The target is the high frequency lysogenization protein HflD homolog from Gammaproteobacteria.

Target sequence: MATDNLNHQVMAFAAIAQCAQLAHDIARTGLIDSAKWEVCVNSLVCTDPDSAMDIYTPKHELALGFKTLIVQLSDSGEGRSVEITKYIAGMISLERKLTKSGNSMSMMGQRLDQVKRQLHHFTINDDAVIANFASIYSDIISPLGAKIQVSGSPNQLQQQAVQQKIRTLLLAGVRAAVLWRQVGGKRRHLFFNRKDMVKNAKLQLNQF

Starting binder: MLSITLYLLGVPIPLYDPDDEEMSEEDAKKMLKKIKKKYKKSKFPKKYKPKSKKNGNEVYTFPFSPDEVVVVEIQ

Predicted starting complex, target first:
């Protein structure tokens, strides 16, 4: 039970980290690994999972998030990104605002139910679905707190399709932060428990 | 009133925030003791604890590394 709790906390944080990493990558290159994108975005429409670990399926496609977690939280500091740190911290901050607002949580749930019905005829890769996810972020999440400024190539960031994918990833990252809190994740762990988180992330990553 | 903030690469991450209601002020004081103990064991060469007198707030800064600083403010 205690080991399962840490496994869930580290996986949920890895999902936050993957959303941040993918947003960073697409903002710079316009490119995104389809399978790693899908595992993050599908979590937004996952209903009635048997456990928290089933929200991110297939789990091996979170490998990027586990790697990003290890880089960002390792004691060496080698390879740490200011931008990715900002995105992770921002999504956790917006999660606190969202969770404290029962109305905002309810509105997000209603909007996501609408997307689930849309998916009877579309996929999460269709522009209309991505635009709908992006509007949920802009309408409900972004106004709750400080805007997360995603840095990258002006040529990429001026494209509406890139902007909408970034907003979708930020929404998915806030959703992952909700889960992280639900499974016992705390901000103080990012200072006091980093070694345990990194060790656990390496163990989970090694099983892929 | 007690606040404890980690700055990782200059990015603030609150470790204790009384508005968050995550832990009691007594728990936060225990956290401060743990921070002080961890800092004494660190190898960072210069240690100082600046104190603000003009605002009535005590501010302690714990630079664990160039990338990692914990700031404690006591109102």
């Amino acid at each position: 039970m205690a080991t399962d709790n840490l496994n869930h906390q580290v996986m949920a944080f890895a999902a936050i980290a993957q959303c941040a990493q993918l947003a960073h990558d697409i903002a710079r290159t316009g490119l995104i690994d389809s399978a790693k994108w899908e595992v993050c975005v599908n979590s937004l429409v996952c209903t009635d999972p048997d456990s928290a670990m089933d929200i991110y399926t297939p789990k091996h496609e979170l490998a990027l998030g586990f790697k990003t977690l290890i880089v960002q939280l390792s004691d060496s500091g080698e390879g740490r990104s200011v931008e990715i740190t900002k995105y992770i911290a921002g999504m956790i901050s917006l999660e606190r605002k969202l969770t404290k607002s029962g109305n905002s949580m309810s509105m997000m749930g209603q909007r996501l139910d609408q997307v689930k019905r849309q998916l009877h005829h579309f996929t999460i890769n269709d522009d209309a679905v991505i635009a709908n996810f992006a509007s949920i972020y802009s309408d409900i999440i972004s106004p709750l707190g400080a805007k997360i400024q995603v840095s990258g190539s002006p040529n990429q960031l001026q494209q509406q399709a890139v902007q909408q994918k970034i907003r979708t990833l930020l929404l998915a990252g806030v959703r992952a932060a909700v889960l992280w809190r639900q499974v016992g994740g705390k901000r103080r762990h990012l200072f006091f428990n980093r070694k345990d988180m990194v060790k656990n992330a390496k163990l989970q990553l090694n099983q892929f | 009133m007690l606040s404890i903030t980690l700055y990782l690469l200059g990015v603030p991450i609150p470790l204790y925030d009384p508005d968050d209601e995550e832990m009691s002020e007594e728990d936060a004081k225990k956290m401060l003791k743990k921070i002080k103990k961890k800092y004494k064991k660190s190898k960072f060469p210069k240690k100082y604890k600046p104190k603000s007198k003009k605002n009535g707030n005590e501010v302690y800064t714990f630079p664990f590394s160039p990338d990692e600083v914990v700031v404690v403010e006591i109102q």

All structures and outcomes here are computed predictions, and none has been confirmed by experiment.

Q: In the first trial, what does P66D do in a loop of the binder?

A: It scores about level with the starting design, which remains the best design so far. Neither proline nor aspartate keeps a steady contact with the target, so the added charge has no partner. Binder L9 picks up a contact with target S81, to no clear benefit.

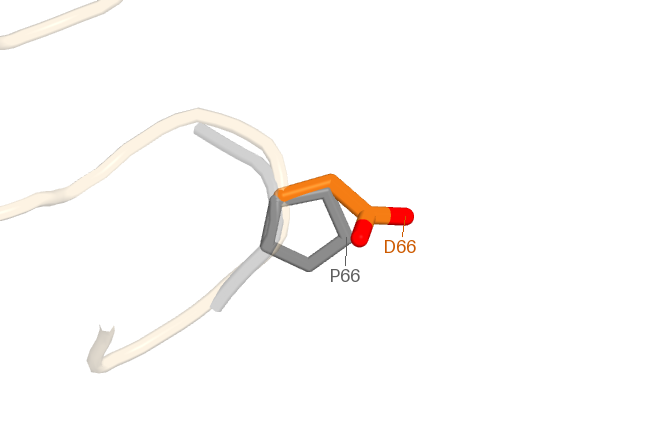
P66D, with no target residue near enough to draw; close-ups show the old side chain in gray, the new one in orange and target residues in blue. Each close-up shows one of several predicted models, with close polar atoms joined by dashes; only those that persist from model to model count as bonds in the text.

Q: How does L6K fare in the binder's first strand?

A: The variant scores below the best design so far and is dropped. Leucine rests against target F191. Lysine keeps that contact and adds a hydrogen bond to the backbone of target L190, but it brings a positive charge close to target R194. Binder I13 also loses touch with target L190. Repulsion from the arginine probably outweighs the new bond.

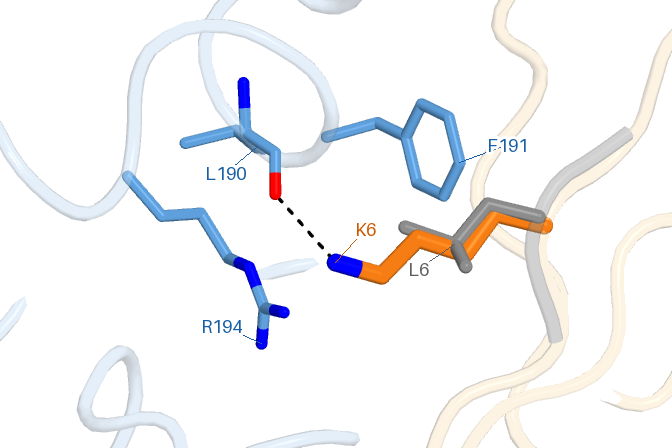
L6K with target L190, F191 and R194.

Q: What comes of D67L, in a binder loop?

A: The design scores much as before, and the change is not kept. Aspartate only grazes target R80, and leucine finds no lasting contact. Although an acid beside an arginine looks useful, this pairing seems too loose to matter here.

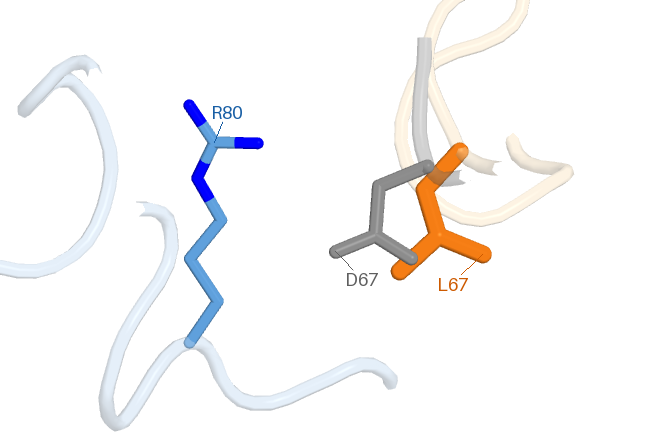
D67L with target R80.

Q: What is the effect of V70A, in the binder's fifth strand?

A: There is no clear difference, so valine stays. Alanine gives up valine's contact with target F191, and binder I13 comes away from target L190. Several other binder side chains surround F191, which may make this one dispensable.

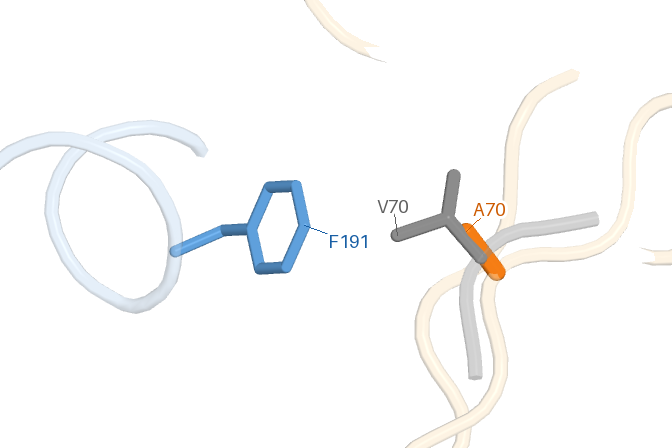
V70A with target F191.

Q: How does the binder respond to the loop change D17E?

A: It scores on a par with the best design so far, and the change is set aside. Both acids merely brush target R187. Elsewhere, binder D19 loses its backbone hydrogen bond to target K100, and binder D20 loses its salt bridge to target R96. Neither link appears essential.

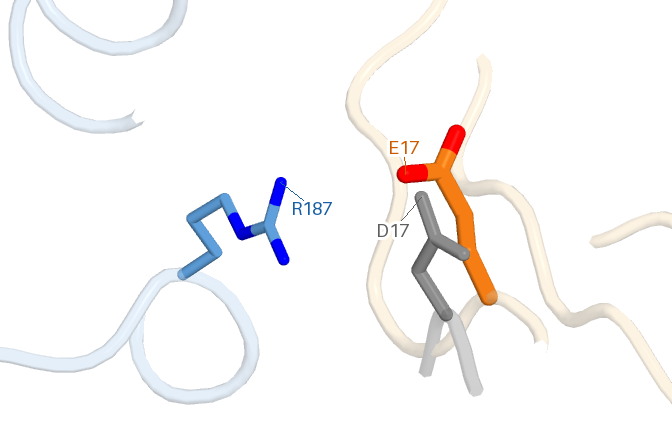
D17E with target R187.

Q: What happens with E68L, in the binder's fifth strand?

A: This variant scores above the starting design and becomes the best design so far. Glutamate lies against target F191 and forms a salt bridge with target R194. Leucine gives up the bridge and packs against both residues. A nonpolar side chain plausibly suits the aromatic ring better, and arginine's long stem offers packing surface too.

The gain may also come from shifts elsewhere. Binder L6 now reaches target L190, and binder I13 adds target A89 and R187. Meanwhile binder L15 leaves target F191, and the links from binder D19 to target K100 and binder D20 to target R96 disappear.

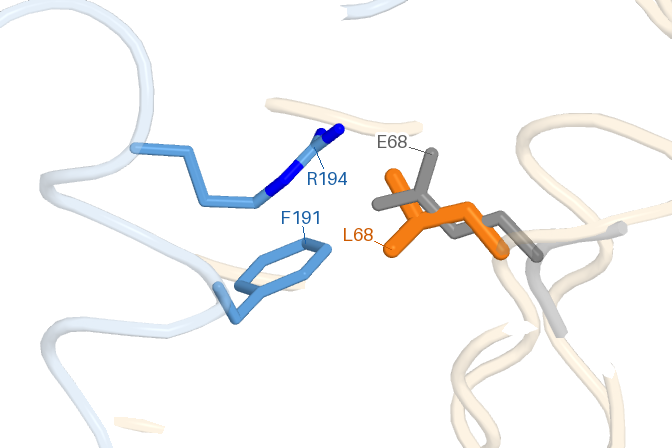
E68L with target F191 and R194.

Q: With L68 in place, what does I13S do in the binder's second strand?

A: It scores below the best design so far, so isoleucine is retained. Isoleucine fits against target A89, R187 and L190, whereas the small, polar serine hardly reaches the latter two. Binder L15 moves from target R187 to F191, and binder D19 and D20 recover their links to target K100 and R96. Those polar links apparently cannot replace the lost nonpolar packing.

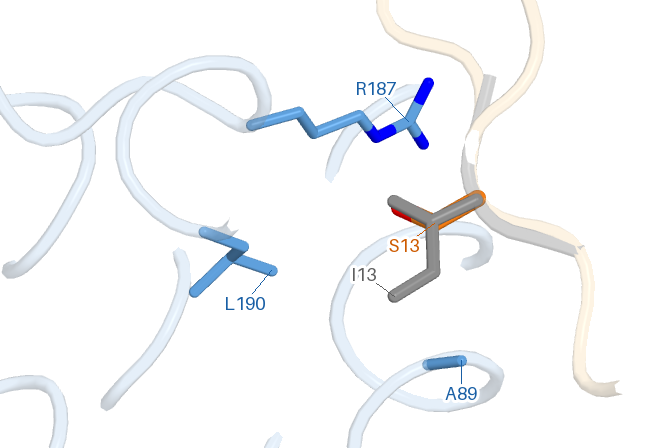
I13S with target A89, R187 and L190.

Q: How does the binder fare with P12W/E22R, in its second strand and a nearby loop?

A: The pair scores far below the best design so far and is discarded. At position 12, proline skims target A89, and tryptophan makes no stable contact. At position 22, glutamate forms salt bridges with target R181 and K186. Arginine still lies against R181, but puts positive charge near both it and target R96.

Binder I13 also loses target R187 and L190, while binder D20 regains its bridge to target R96. Charge repulsion and lost packing are both plausible causes, and the trial cannot divide the blame between the two changes.

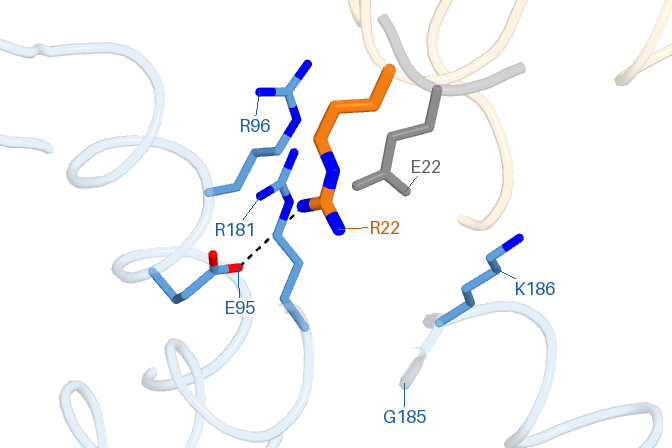
E22R with target E95, R96, R181, G185 and K186.

Q: What follows from E21L/E22K, side by side in that binder loop?

A: Together they score below the best design so far, and neither is kept. Binder E21 has only a glancing contact with target K100, and leucine has no steady one. Lysine at 22 also lacks a partner, so the bridges to target R181 and K186 are gone. Binder D20 switches from target R187 to R96 and R181, and binder L15 gains target F191. This basic patch probably prefers an acid at 22, though both trials that test the idea include a second change.

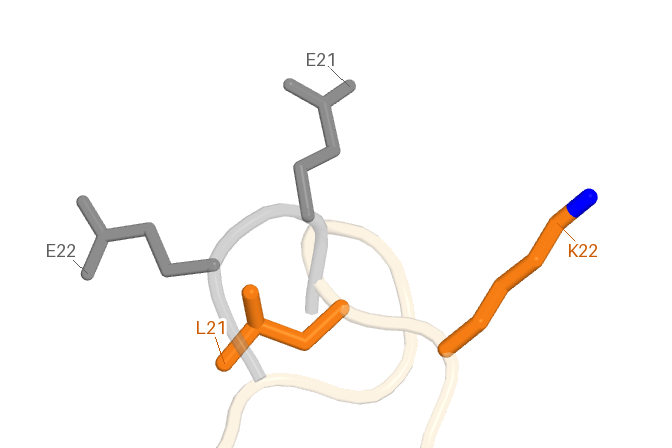
E21L/E22K, with the old binder laid onto the new pose and no target residue near enough to draw.

Q: What about P14A/K34R, in the binder's second strand and first helix?

A: The result is essentially unchanged, and the pair is left out. Alanine preserves proline's hydrogen bond to target R187, which is made through the backbone and so need not depend on the side chain. Arginine at 34 leans on target F192 just as lysine does.

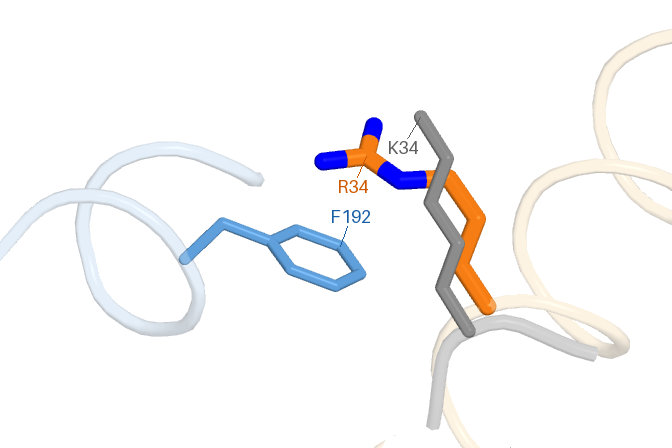
K34R with target F192.

Q: What does the binder change K34R do alone?

A: It scores about even with the best design so far, so lysine stays. Both residues have long stems that can lie against the ring of target F192. This result also suggests that P14A was not masking a gain or a loss in the previous trial.

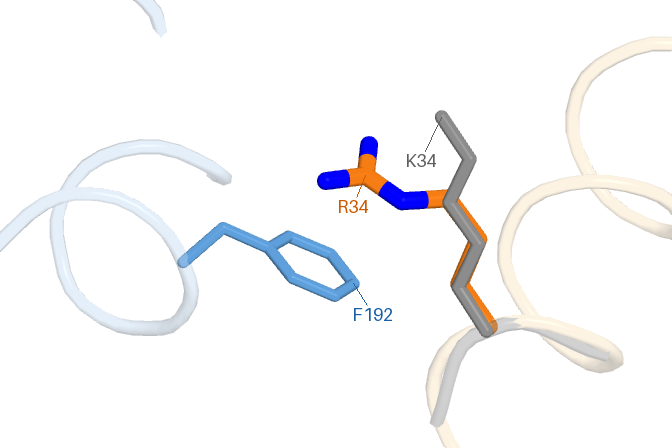
K34R, made on its own, with target F192.

Q: How does K49Y, in a binder loop, turn out?

A: It makes no appreciable difference and is not adopted. Neither lysine nor tyrosine holds a contact with the target, so the aromatic ring adds nothing to the interface.

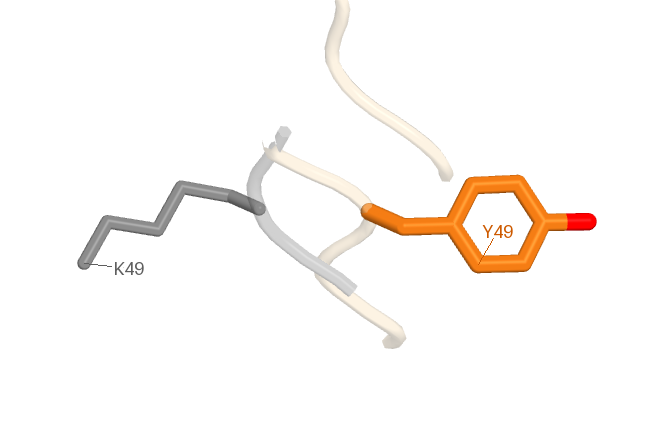
K49Y, with no target residue near enough to draw.

Q: What is the result of L6I/M23Q, in the binder's first strand and a loop?

A: This combination scores far below the best design so far and is rejected. Isoleucine at 6 touches target L190 and F191, as leucine does. Methionine at 23 lies along target R188, a contact that the more polar glutamine fails to hold. That loss may contribute, but isoleucine's different branching could also fit less well. The contacts alone do not account for so large a drop, and neither change is tested separately.

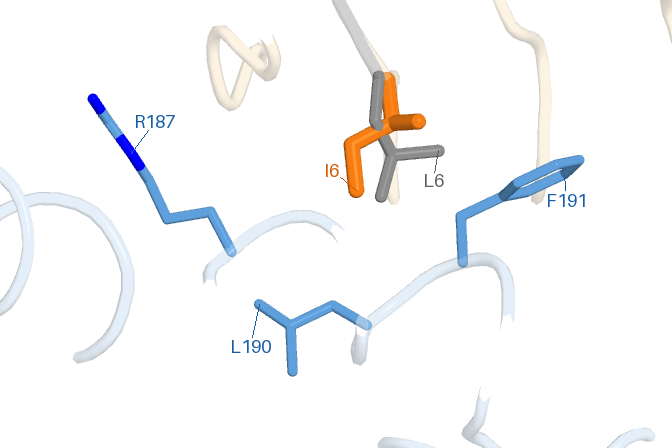
L6I with target R187, L190 and F191.

Q: How do things go with P14V/D20E, in the binder's second strand and the loop after it?

A: The variant scores roughly level with the best design so far and is not carried forward. Valine at 14 keeps the backbone hydrogen bond to target R187. The longer glutamate at 20 bridges to target R96 as well as R187. Binder E22 also gains a contact with R96 and a bridge to R187. More salt bridges do not automatically improve a design, perhaps because exposed charges are already well served by water.

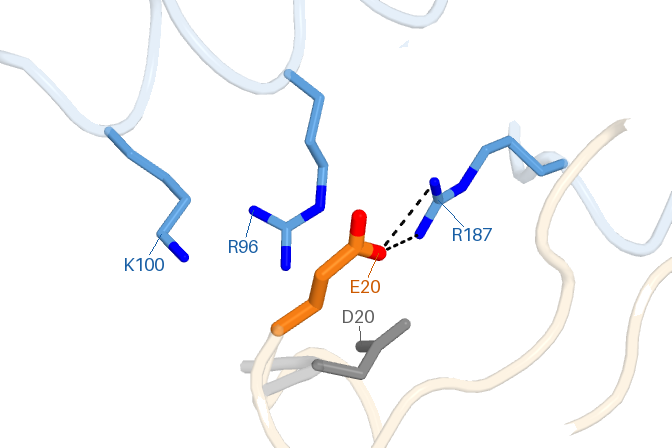
D20E with target R96, K100 and R187.

Q: What do the changes F44P/I74K do, in a binder loop and the fifth strand?

A: They score above the best design so far, and the variant takes its place, carrying both along with E68L. Neither position has a steady contact with the target before or after, so the contacts do not explain the gain. Replacing two hydrophobic residues might favor the binder's own fold, but that is conjecture, and neither change can be credited alone.

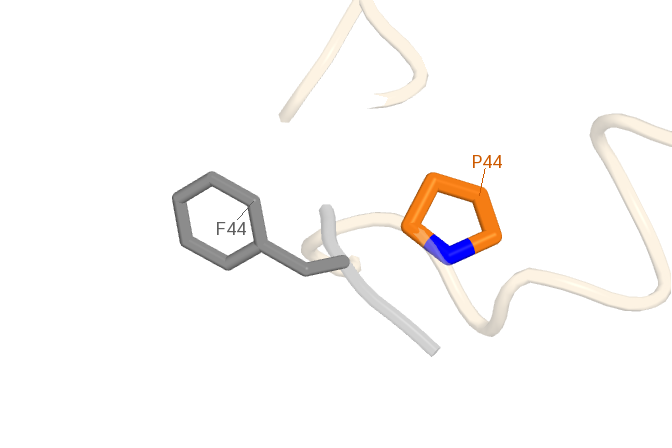
F44P, with the old binder laid onto the new pose and no target residue near enough to draw.

Q: On this new background, how does M31I fare in the binder's first helix?

A: It scores below the best design so far, and methionine is kept. Methionine spans target R188 and F192, while isoleucine reaches only F192. Binder L15 shifts from target R187 to R188. The shorter, branched side chain seems unable to cover the surface that flexible methionine does.

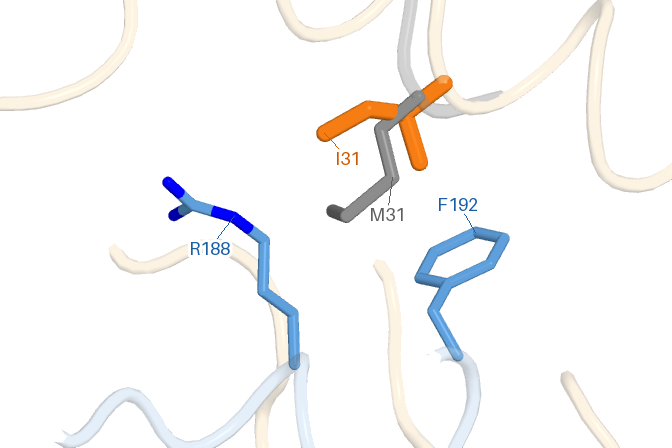
M31I with target R188 and F192.

Q: What happens with I13P, in the binder's second strand?

A: The variant scores far below the best design so far and is dropped. Isoleucine nestles against target A89, R187 and L190, but with proline the binder has no reliably predicted placement, so new contacts cannot be read. Like serine, proline lacks isoleucine's reach. It also removes a backbone NH and may distort the strand, which could explain the larger loss.

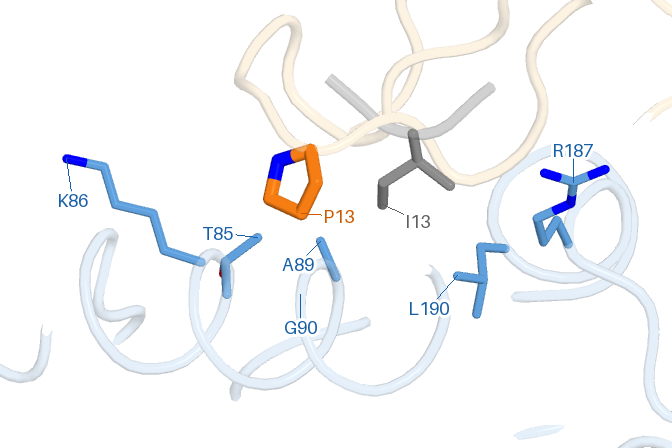
I13P, with the variant laid onto the earlier design's pose beside target T85, K86, A89, G90, R187 and L190.

The best design overall carries F44P/E68L/I74K. It scores far above the starting design, and its interface is predicted with confidence.

Final binder: MLSITLYLLGVPIPLYDPDDEEMSEEDAKKMLKKIKKKYKKSKPPKKYKPKSKKNGNEVYTFPFSPDLVVVVEKQ

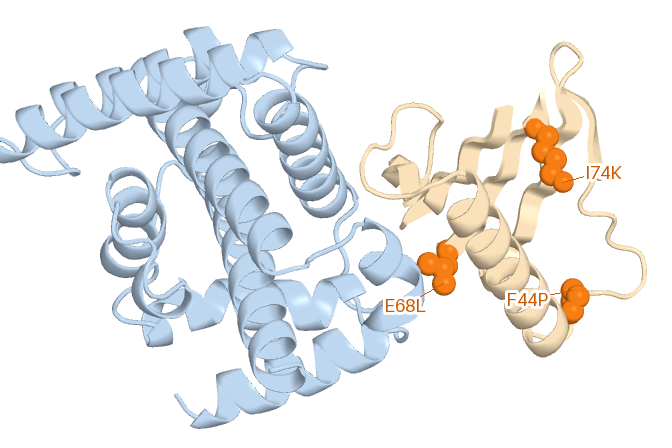
The whole final complex, with the target in pale blue, the binder in pale orange and side chains that differ from the start as orange spheres.

The predictions favor nonpolar packing around target L190, F191 and F192 and along the neighboring arginines. In the binder, that means isoleucine at 13 against target A89, R187 and L190, leucine at 68 against target F191 and R194, and methionine at 31 across target R188 and F192. Binder L6 and M23 are also worth keeping, though the evidence for M23 comes only from a paired change. Binder L8, L9 and V11 cover the target's R80 to K86 stretch, but their importance is untested.

Acids at binder 20 and 22 suit the basic patch of target R96, R181 and R187, although extra salt bridges bring no predicted gain. Binder positions 14, 34 and 70 tolerate the replacements tried, and P44 with K74 is favored for reasons that remain unclear. The predictions argue against positive charge at binder 6 and probably 22, against a shorter side chain at 31, and against serine or, especially, proline at 13.